Side-chain replacements in a nanobody against a Halorientalis cupin domain protein

The surface covered by the binder was a patchwork of strands and loops on a cupin domain-containing protein from Halorientalis, with acidic and polar side chains lying beside hydrophobic ones. All structures and outcomes described here were computed, and although plausible, they have not been checked by measurement.

Target sequence: MDHVSLEDMENHPRVADVQKHATEPLNLADMALNYYELAPGDSFSGGLHTHMNQEEVFLVMEGTATFQTKDDEIEVGANEIVRFAPGEYQEGRNDGDERVRAVAMGAPQDAGETRSALPCQECGAEYHIVEITADGVELTCPECGNEVEM

Starting nanobody sequence: QVQLVESGGGSVQAGGSLRLSCAASGRTDKIKHMAWFRQAPGKERENVAVILLSVDITYYAESVKGRFTISRDNAKNTVYLQMNSLKPEDTAVYYCAAGEGFYGLVDSPLLYRYWGQGTQVTVSS

In silico complex, binder last:
């Protein structure tokens, strides 16, 4: 049995005001679990993306998040849950004026290839492969190898 | 939070040129990308050109490639659309748009939170 308090977990803010990863403190083996707080204008991911091997579930605890897909938008309010299949593009944002608190869950823990819906400027490929680094987000075209650093 | 004002529209003969401007004001520090869209009578609004401000990458609709150029000034608050070799089918209301989100379907209106009122471009044969 492993147990941790959210206040004791390290904050890794990037595009969300609060982002906390439960994998290490809970020794998670088969799933990913992350805690988020979004100020107005924040995003869970910072871009329209998909995980090719992982389903992803968001439970909104407070506020209302807007989730954009390729074709649509949906608002997900307090005590509501949304799921995205592997390969389904999404970005969750706080487009409102109140704070959003949410938990994101993913299974299996290995998300596989992560893709951004951004088309390649050089060759017209429909997506880039995403890598998050300490310095930001790197996008690599799978067809021609062109790289974009965000 | 952000206001967009288009200018430079008008009437020209086919083969002519126009330059549209879009001035952004307000809380512009969060804008990550800007675009031009157009809507002809009875048609869906369509993307014309996109510029990603942090990396200066541009995208164009196939119908305007080689004829239109999107650009910005050094202050990053004004975006331009240079339209050359205009055709009657370019007749539309042209809208400036801006988004705060990161990159994705750059030609989708869903990525753009802020919109101008539009400026009319009319190309006569």
């Amino acid at each position: 049995m492993d147990h941790v308090s959210l206040e004791d977990m390290e904050n890794h803010p990037r595009v969300a005001d609060v982002q906390k990863h439960a994998t290490e403190p809970l020794n998670l083996a088969d799933m990913a679990l992350n805690y988020y707080e979004l100020a107005p204008g924040d995003s869970f991911s910072g871009g329209l993306h998909t995980h090719m091997n992982q389903e992803e579930v968001f439970l909104v605890m407070e506020g209302t998040a807007t989730f954009q897909t390729k074709d649509d938008e949906i608002e997900v309010g307090a005590n509501e849950i949304v799921r995205f299949a592997p390969g389904e593009y999404q970005e969750g944002r706080n487009d409102g004026d109140e704070r959003v608190r949410a938990v994101a869950m993913g299974a299996p823990q290995d998300a596989g290839e992560t893709r951004s819906a951004l088309p390649c400027q050089e060759c017209g490929a429909e997506y880039h492969i995403v890598e998050i680094t300490a310095d930001g987000v790197e996008l690599t075209c799978p067809e021609c190898g062109n790289e974009v650093e965000m | 939070q952000v206001q967009l004002v288009e200018s430079g529209g008008g009437s020209v003969q086919a083969g002519g040129s126009l330059r549209l401007s879009c001035a952004a004001s307000g809380r512009t520090d969060k804008i990550k990308h800007m675009a031009w869209f157009r809507q002809a009578p009875g048609k869906e609004r369509e993307n014309v050109a996109v510029i990603l401000l942090s990396v200066d990458i541009t995208y164009y609709a196939e119908s305007v490639k080689g004829r239109f150029t999107i650009s910005r000034d050094n202050a990053k608050n004004t975006v331009y659309l240079q339209m050359n070799s205009l055709k009657p089918e370019d007749t539309a209301v042209y809208y400036c748009a801006a988004g705060e989100g990161f990159y994705g379907l750059v030609d989708s209106p869903l990525l753009y939170r802020y919109w101008g009122q539009g400026t009319q471009v009319t190309v006569s044969s």

Residues are numbered sequentially along each chain, without an antibody numbering scheme. Each variant was made from the best design up to that point, called the working design, and compared with it. The starting nanobody, which first held that role, could not be placed reliably on the target.

The predicted affinity conferred by F102→L, in the binder's CDR3, roughly equalled that of the working design. Neither the aromatic ring nor the smaller aliphatic side chain gave a dependable binding geometry, so there were no contacts to compare. Phenylalanine stayed.

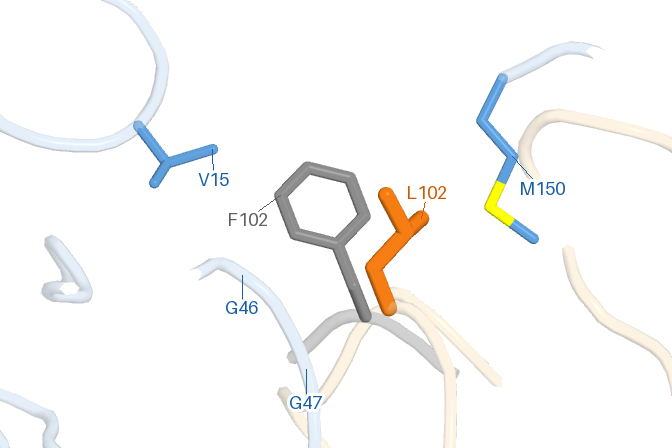
F102→L is shown with target V15, G46, G47 and M150, with the old side chain in gray, the new one in orange and target residues in blue. Throughout, dashed lines are the polar contacts of just the one model drawn; the text counts only contacts that most of the models share.

Edited by F102→R, the binder was expected to bind the target about as strongly. A positive charge might suit an acidic target, but the nanobody's position remained uncertain, and the tie said little about what this site preferred. The replacement was dropped.

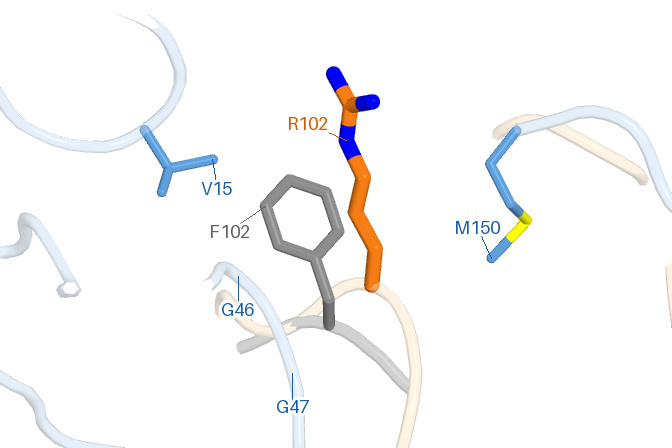
F102→R is shown with target V15, G46, G47 and M150.

The model suggested that V55→K, in CDR2, left affinity lower than before. It exchanged a compact hydrophobic side chain for a long, charged one. With no trustworthy complex for either version, contacts could not explain the decline, and valine was retained.

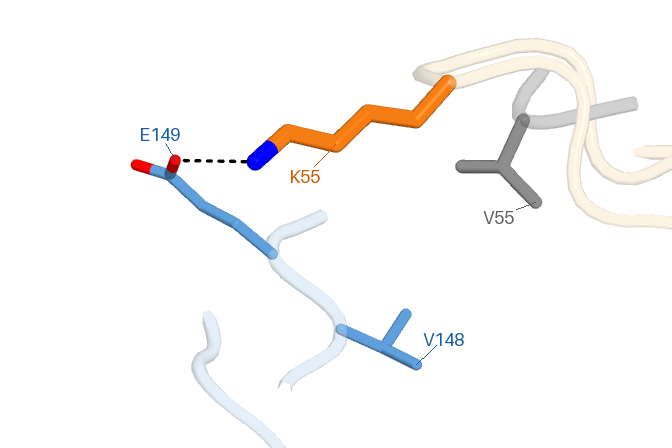
V55→K is shown with target V148 and E149.

Against the working design, L111→F in CDR3 likely won on binding. The nanobody now settled into a credible position, although the new ring only grazed target Q68 and E91. Such light contact hardly accounted for the gain, and the phenylalanine may instead have helped to organize the loop. This variant became the working design.

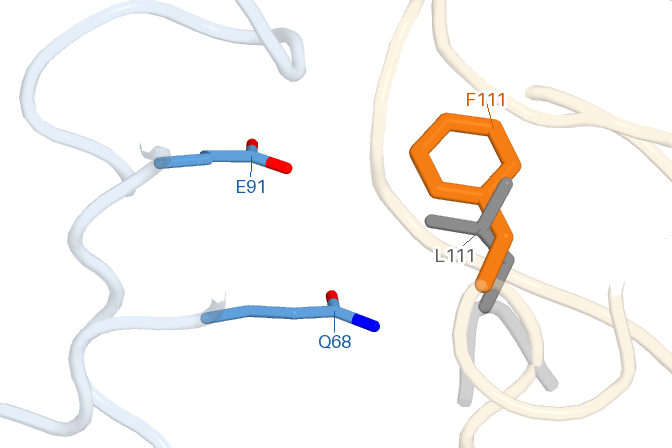
L111→F is shown with target Q68 and E91.

The computed affinity conferred by F102→L, now made alongside binder F111, far exceeded that of the working design. F102 had rested against target V15 and G46 and formed a backbone-to-backbone hydrogen bond with G46. Leucine kept the bond and gave up the packing. Elsewhere, binder V55, E100 and Y103 gained packing on target V148, G41 and L48 respectively, while binder L110 lost a backbone hydrogen bond to target Q68.

Removing the ring perhaps let the surrounding loops seat better. The replacement was carried forward, and it showed that a tie obtained without a defined complex could hide a useful change.

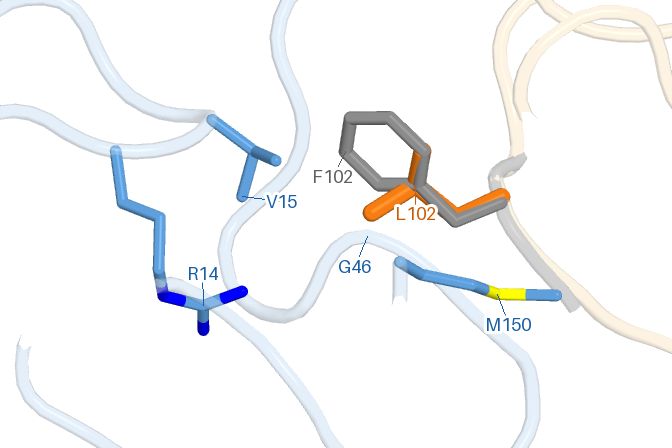
F102→L is shown with target R14, V15, G46 and M150.

With L102→K, the binder was predicted to bind less strongly. The backbone bond to target G46 survived, and binder Y103 and F111 picked up packing. However, binder K30 lost its hydrogen bond to the backbone of target P40, E100 left target G41, and L105 lost its backbone bond with target A117. A charged side chain here seemed to unsettle other parts of the interface, so leucine stayed.

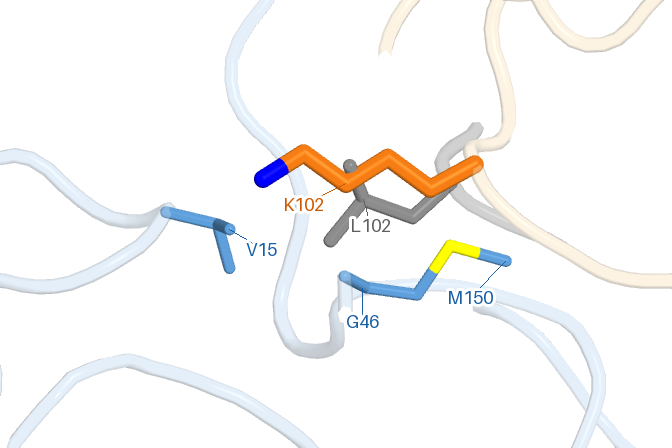
L102→K is shown with target V15, G46 and M150.

The model suggested that L110→E, in CDR3, lowered affinity. Leucine had lain against target Q68, D72 and E73, whereas glutamate only brushed Q68, and binder E100 also lost its packing on target G41. A carboxylate was probably unwelcome beside this acidic stretch, where leucine could pack without repulsion. The variant was set aside.

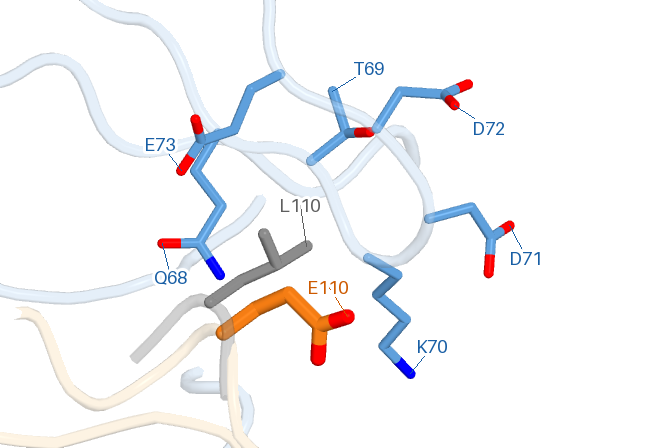
L110→E is shown with target Q68, T69, K70, D71, D72 and E73.

Against the working design, G104→V in CDR3 likely lost on binding by a wide margin. Glycine had lightly touched target L48, A117, L118 and P119, and valine added only a faint contact with target E91. Binder Y103 and F111 gained packing, but K30 came away from target P40 and G41, and V55 from target V148. The loop probably needed glycine's small size or backbone freedom here, and glycine was kept.

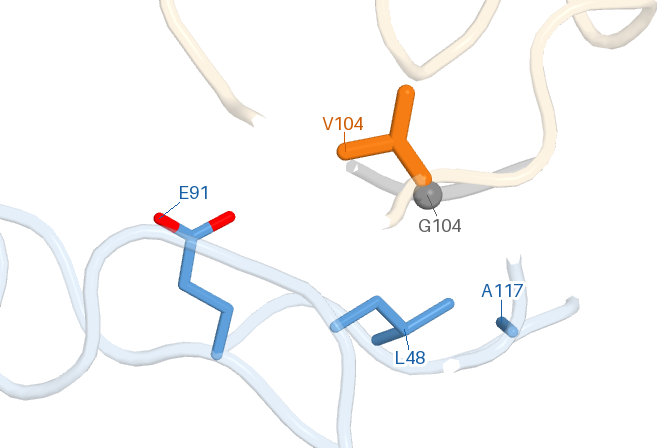
G104→V is shown with target L48, E91 and A117.

The predicted affinity conferred by Y59→R, in CDR2, trailed far behind that of the working design. Tyrosine had packed against target L118, P119 and Q121 and hydrogen-bonded to the P119 backbone. Arginine preserved only the contacts with P119. Binder R27 took over from K30 in bonding to the backbone of target P40, while binder V55 and E100 lost packing. The broad ring apparently mattered beyond its hydrogen bond, and tyrosine remained.

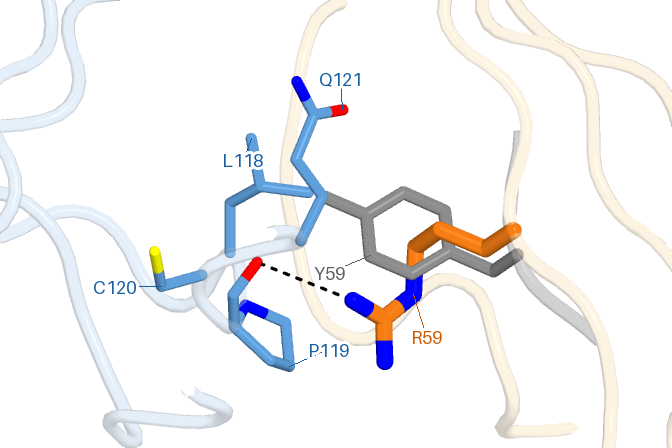
Y59→R is shown with target L118, P119, C120 and Q121.

Edited by G101→S in CDR3, the binder was expected to bind more strongly. Glycine had made only glancing contact with target G46 and E91, whereas serine formed a hydrogen bond to E91, with no other contact changes apparent. A small hydroxyl is a natural partner for a carboxylate, which plausibly explained the gain. Serine joined L102 and F111 in the working design.

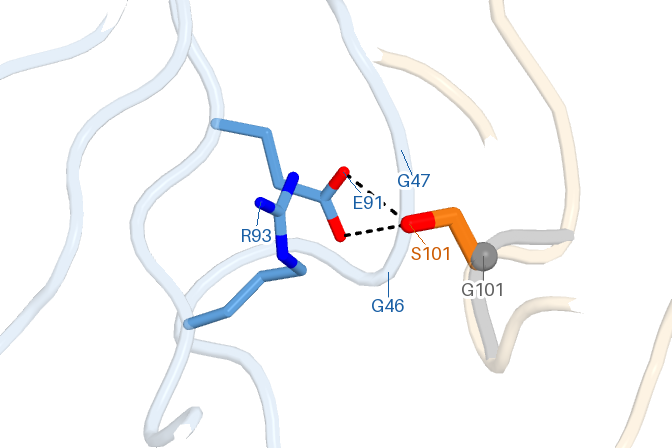
G101→S is shown with target G46, G47, E91 and R93.

The model suggested that V106→R, in CDR3, left affinity much lower than before. Valine had sat against target P119, but arginine found no lasting partner. Binder K30 lost its hold on target P40 and G41, and Y103 left target L139. New packing by binder L102 and F111 did not compensate. The proline ring seemed better served by a short nonpolar neighbor, so valine was retained.

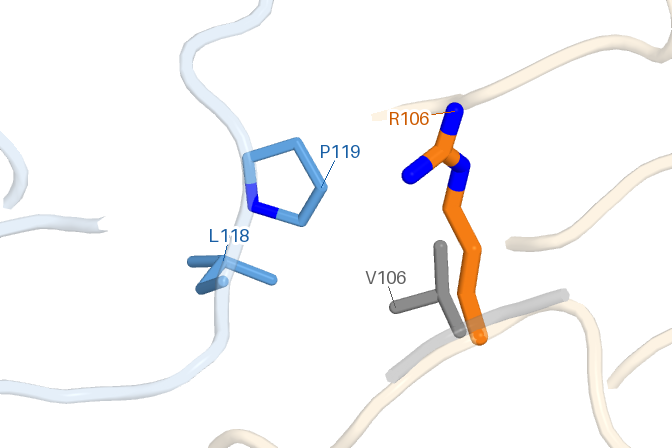
V106→R is shown with target L118 and P119.

Against the working design, S54→K in CDR2 likely tied on binding. Serine had scarcely reached target M150, while lysine packed on it and hydrogen-bonded to its backbone. Meanwhile, binder Y103 lost its own packing on M150, K30 lost packing on target G41, and L110 left target D71. The gains and losses may have cancelled, and serine stayed.

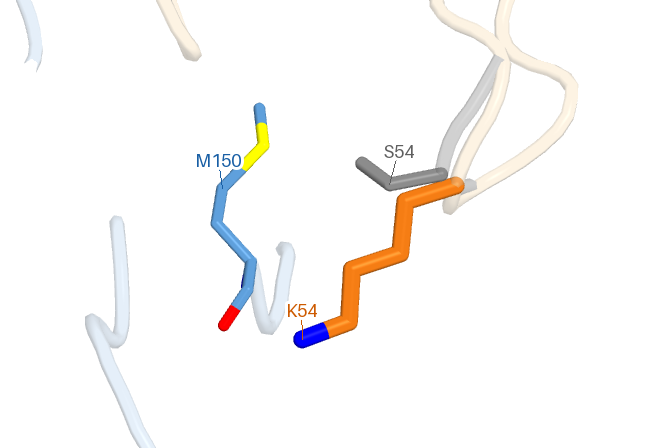
S54→K is shown with target M150.

The computed affinity conferred by R27→K, in CDR1, about matched that of the working design. Arginine had leaned on target P40, while lysine kept the charge but made no persistent contact. That packing therefore appeared to be worth little. The working design was unchanged.

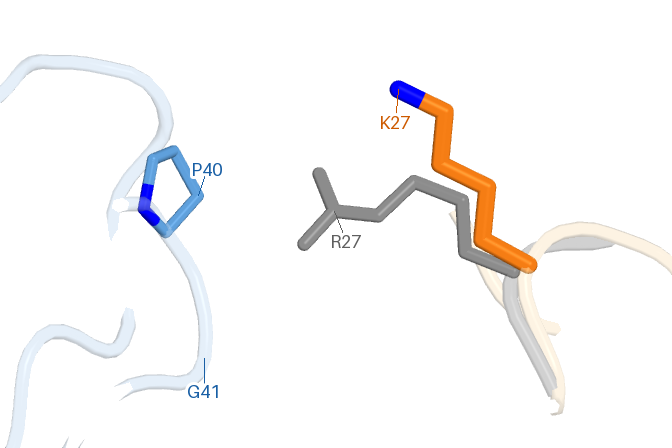
R27→K is shown with target P40 and G41.

With R27→F, the binder was again predicted to bind about as strongly. The ring did not take up arginine's contact with target P40, and binder L110 lost its packing on target D71. Together with the lysine result, this implied that neither charge nor packing at this position mattered much. Arginine was left in place.

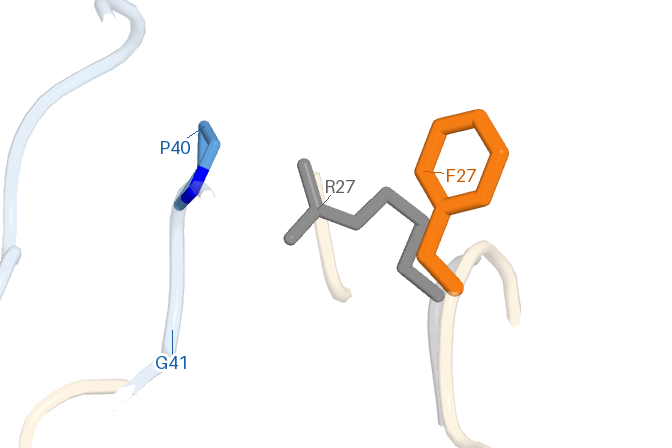
R27→F is shown with target P40 and G41.

The model suggested that S101→L left affinity about where it was. Leucine gave up the hydrogen bond to target E91 but packed against target G46, G47, E91 and R93, and binder T58 gained a backbone hydrogen bond to target Q121. The site evidently had room for a larger neutral side chain, whose packing may have replaced the lost bond. Serine was kept.

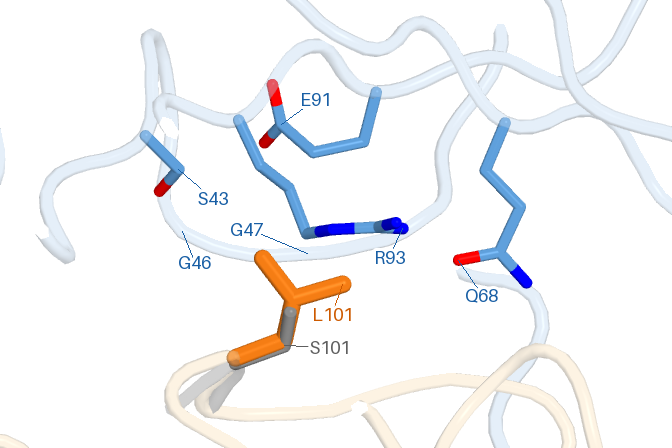
S101→L is shown with target S43, G46, G47, Q68, E91 and R93.

Against the working design, which now carried S101, Y59→R likely lost heavily on binding. As before, arginine held on to target P119 but gave up the tyrosine's packing on target L118 and Q121. Binder K30 lost its bond to target P40 and L110 left target Q68 and D72, while F111 gained packing on target L48. The same local loss in both backgrounds strengthened the case for tyrosine, which stayed.

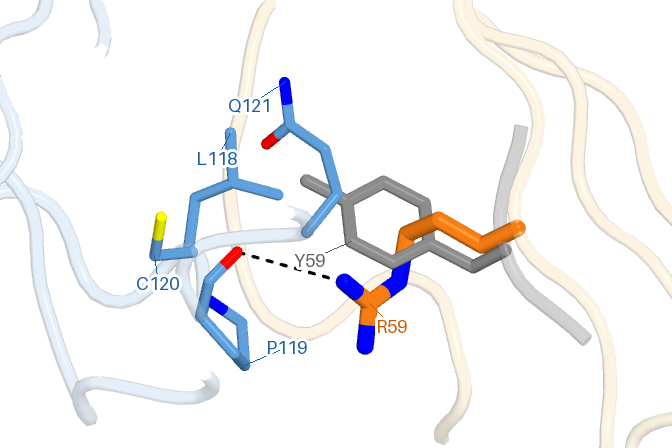
Y59→R is shown with target L118, P119, C120 and Q121.

The predicted affinity conferred by S101→K fell far short of that of the working design. In place of serine's hydrogen bond, lysine packed on target E91, formed a salt bridge with it and hydrogen-bonded to target Q68. It also brought a positive charge close to target R93. Binder K30 lost its contacts with target P40 and G41, although binder E100 was no longer near the like-charged target D95. Since leucine had been tolerated, charge was a likelier culprit than bulk alone. The variant was discarded.

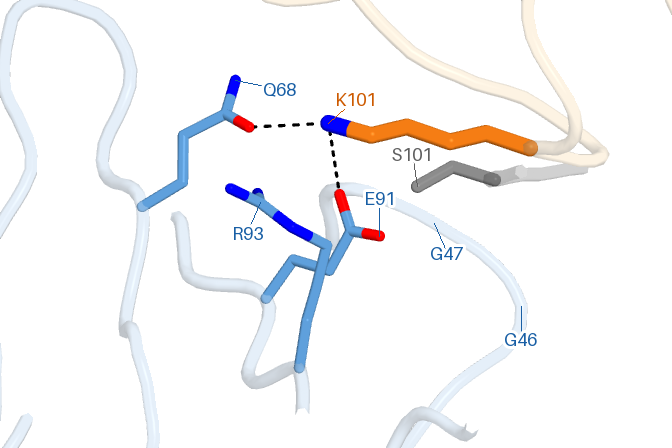
S101→K is shown with target G46, G47, Q68, E91 and R93.

Edited by L102→A, the binder was expected to bind less strongly. The backbone bond to target G46 remained and no other contact changed noticeably, so the contacts did not explain the loss. Leucine was retained. With phenylalanine and lysine also behind it in a defined complex, a medium-sized aliphatic side chain may have best supported the loop.

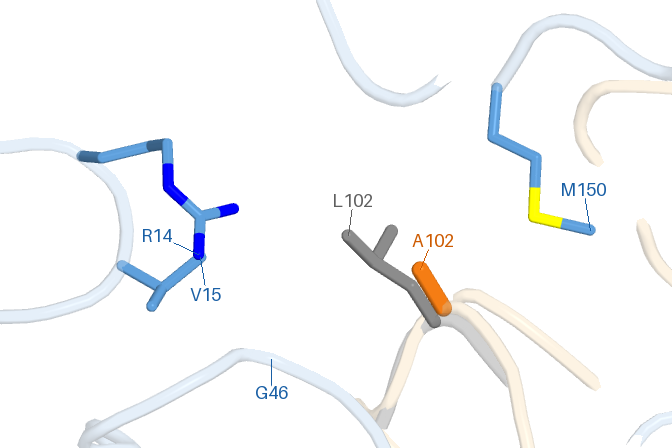
L102→A is shown with target R14, V15, G46 and M150.

The best design overall carried G101→S/F102→L/L111→F, all in CDR3. It was predicted to bind far better than the starting nanobody, and its interface was modelled with confidence.

Final sequence: QVQLVESGGGSVQAGGSLRLSCAASGRTDKIKHMAWFRQAPGKERENVAVILLSVDITYYAESVKGRFTISRDNAKNTVYLQMNSLKPEDTAVYYCAAGESLYGLVDSPLFYRYWGQGTQVTVSS

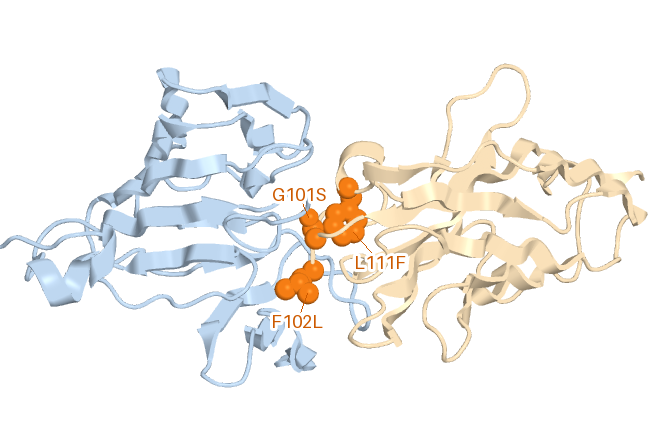
The whole final complex is shown with the target in pale blue, the binder in pale orange and the side chains that differ from the start as orange spheres.

The predictions favored a binder whose CDR3 paired its backbone with the target's, through binder L102, Y103 and L105 bonding to target G46, L48 and A117 respectively. Y103 also spread over hydrophobic target residues, including L48, L118, L139 and M150. In CDR2, binder L52, V55 and I57 supplied nonpolar packing across target L118, Q121, V148 and M150. At the edges, binder K30 and R113 formed salt bridges with target D42 and D95, while binder E100 remained unfavorably close to D95. Of these binder positions, only 55 and 102 were varied, so the others were supported by the modelled structure alone.

Among the binder positions tested, the predictions favored serine or leucine at 101 facing target E91, leucine at 102, glycine at 104 and phenylalanine at 111. They also favored tyrosine at 59 and valine at 106 against target P119, and leucine at 110 along the acidic stretch. Positions 27 and 54 tolerated the replacements tried. The changes to avoid were branched bulk at 104, a large ring or a very small side chain at 102, a negative charge at 110, and long positive side chains at 55, 59, 101, 102 and 106, despite the target's overall acidity.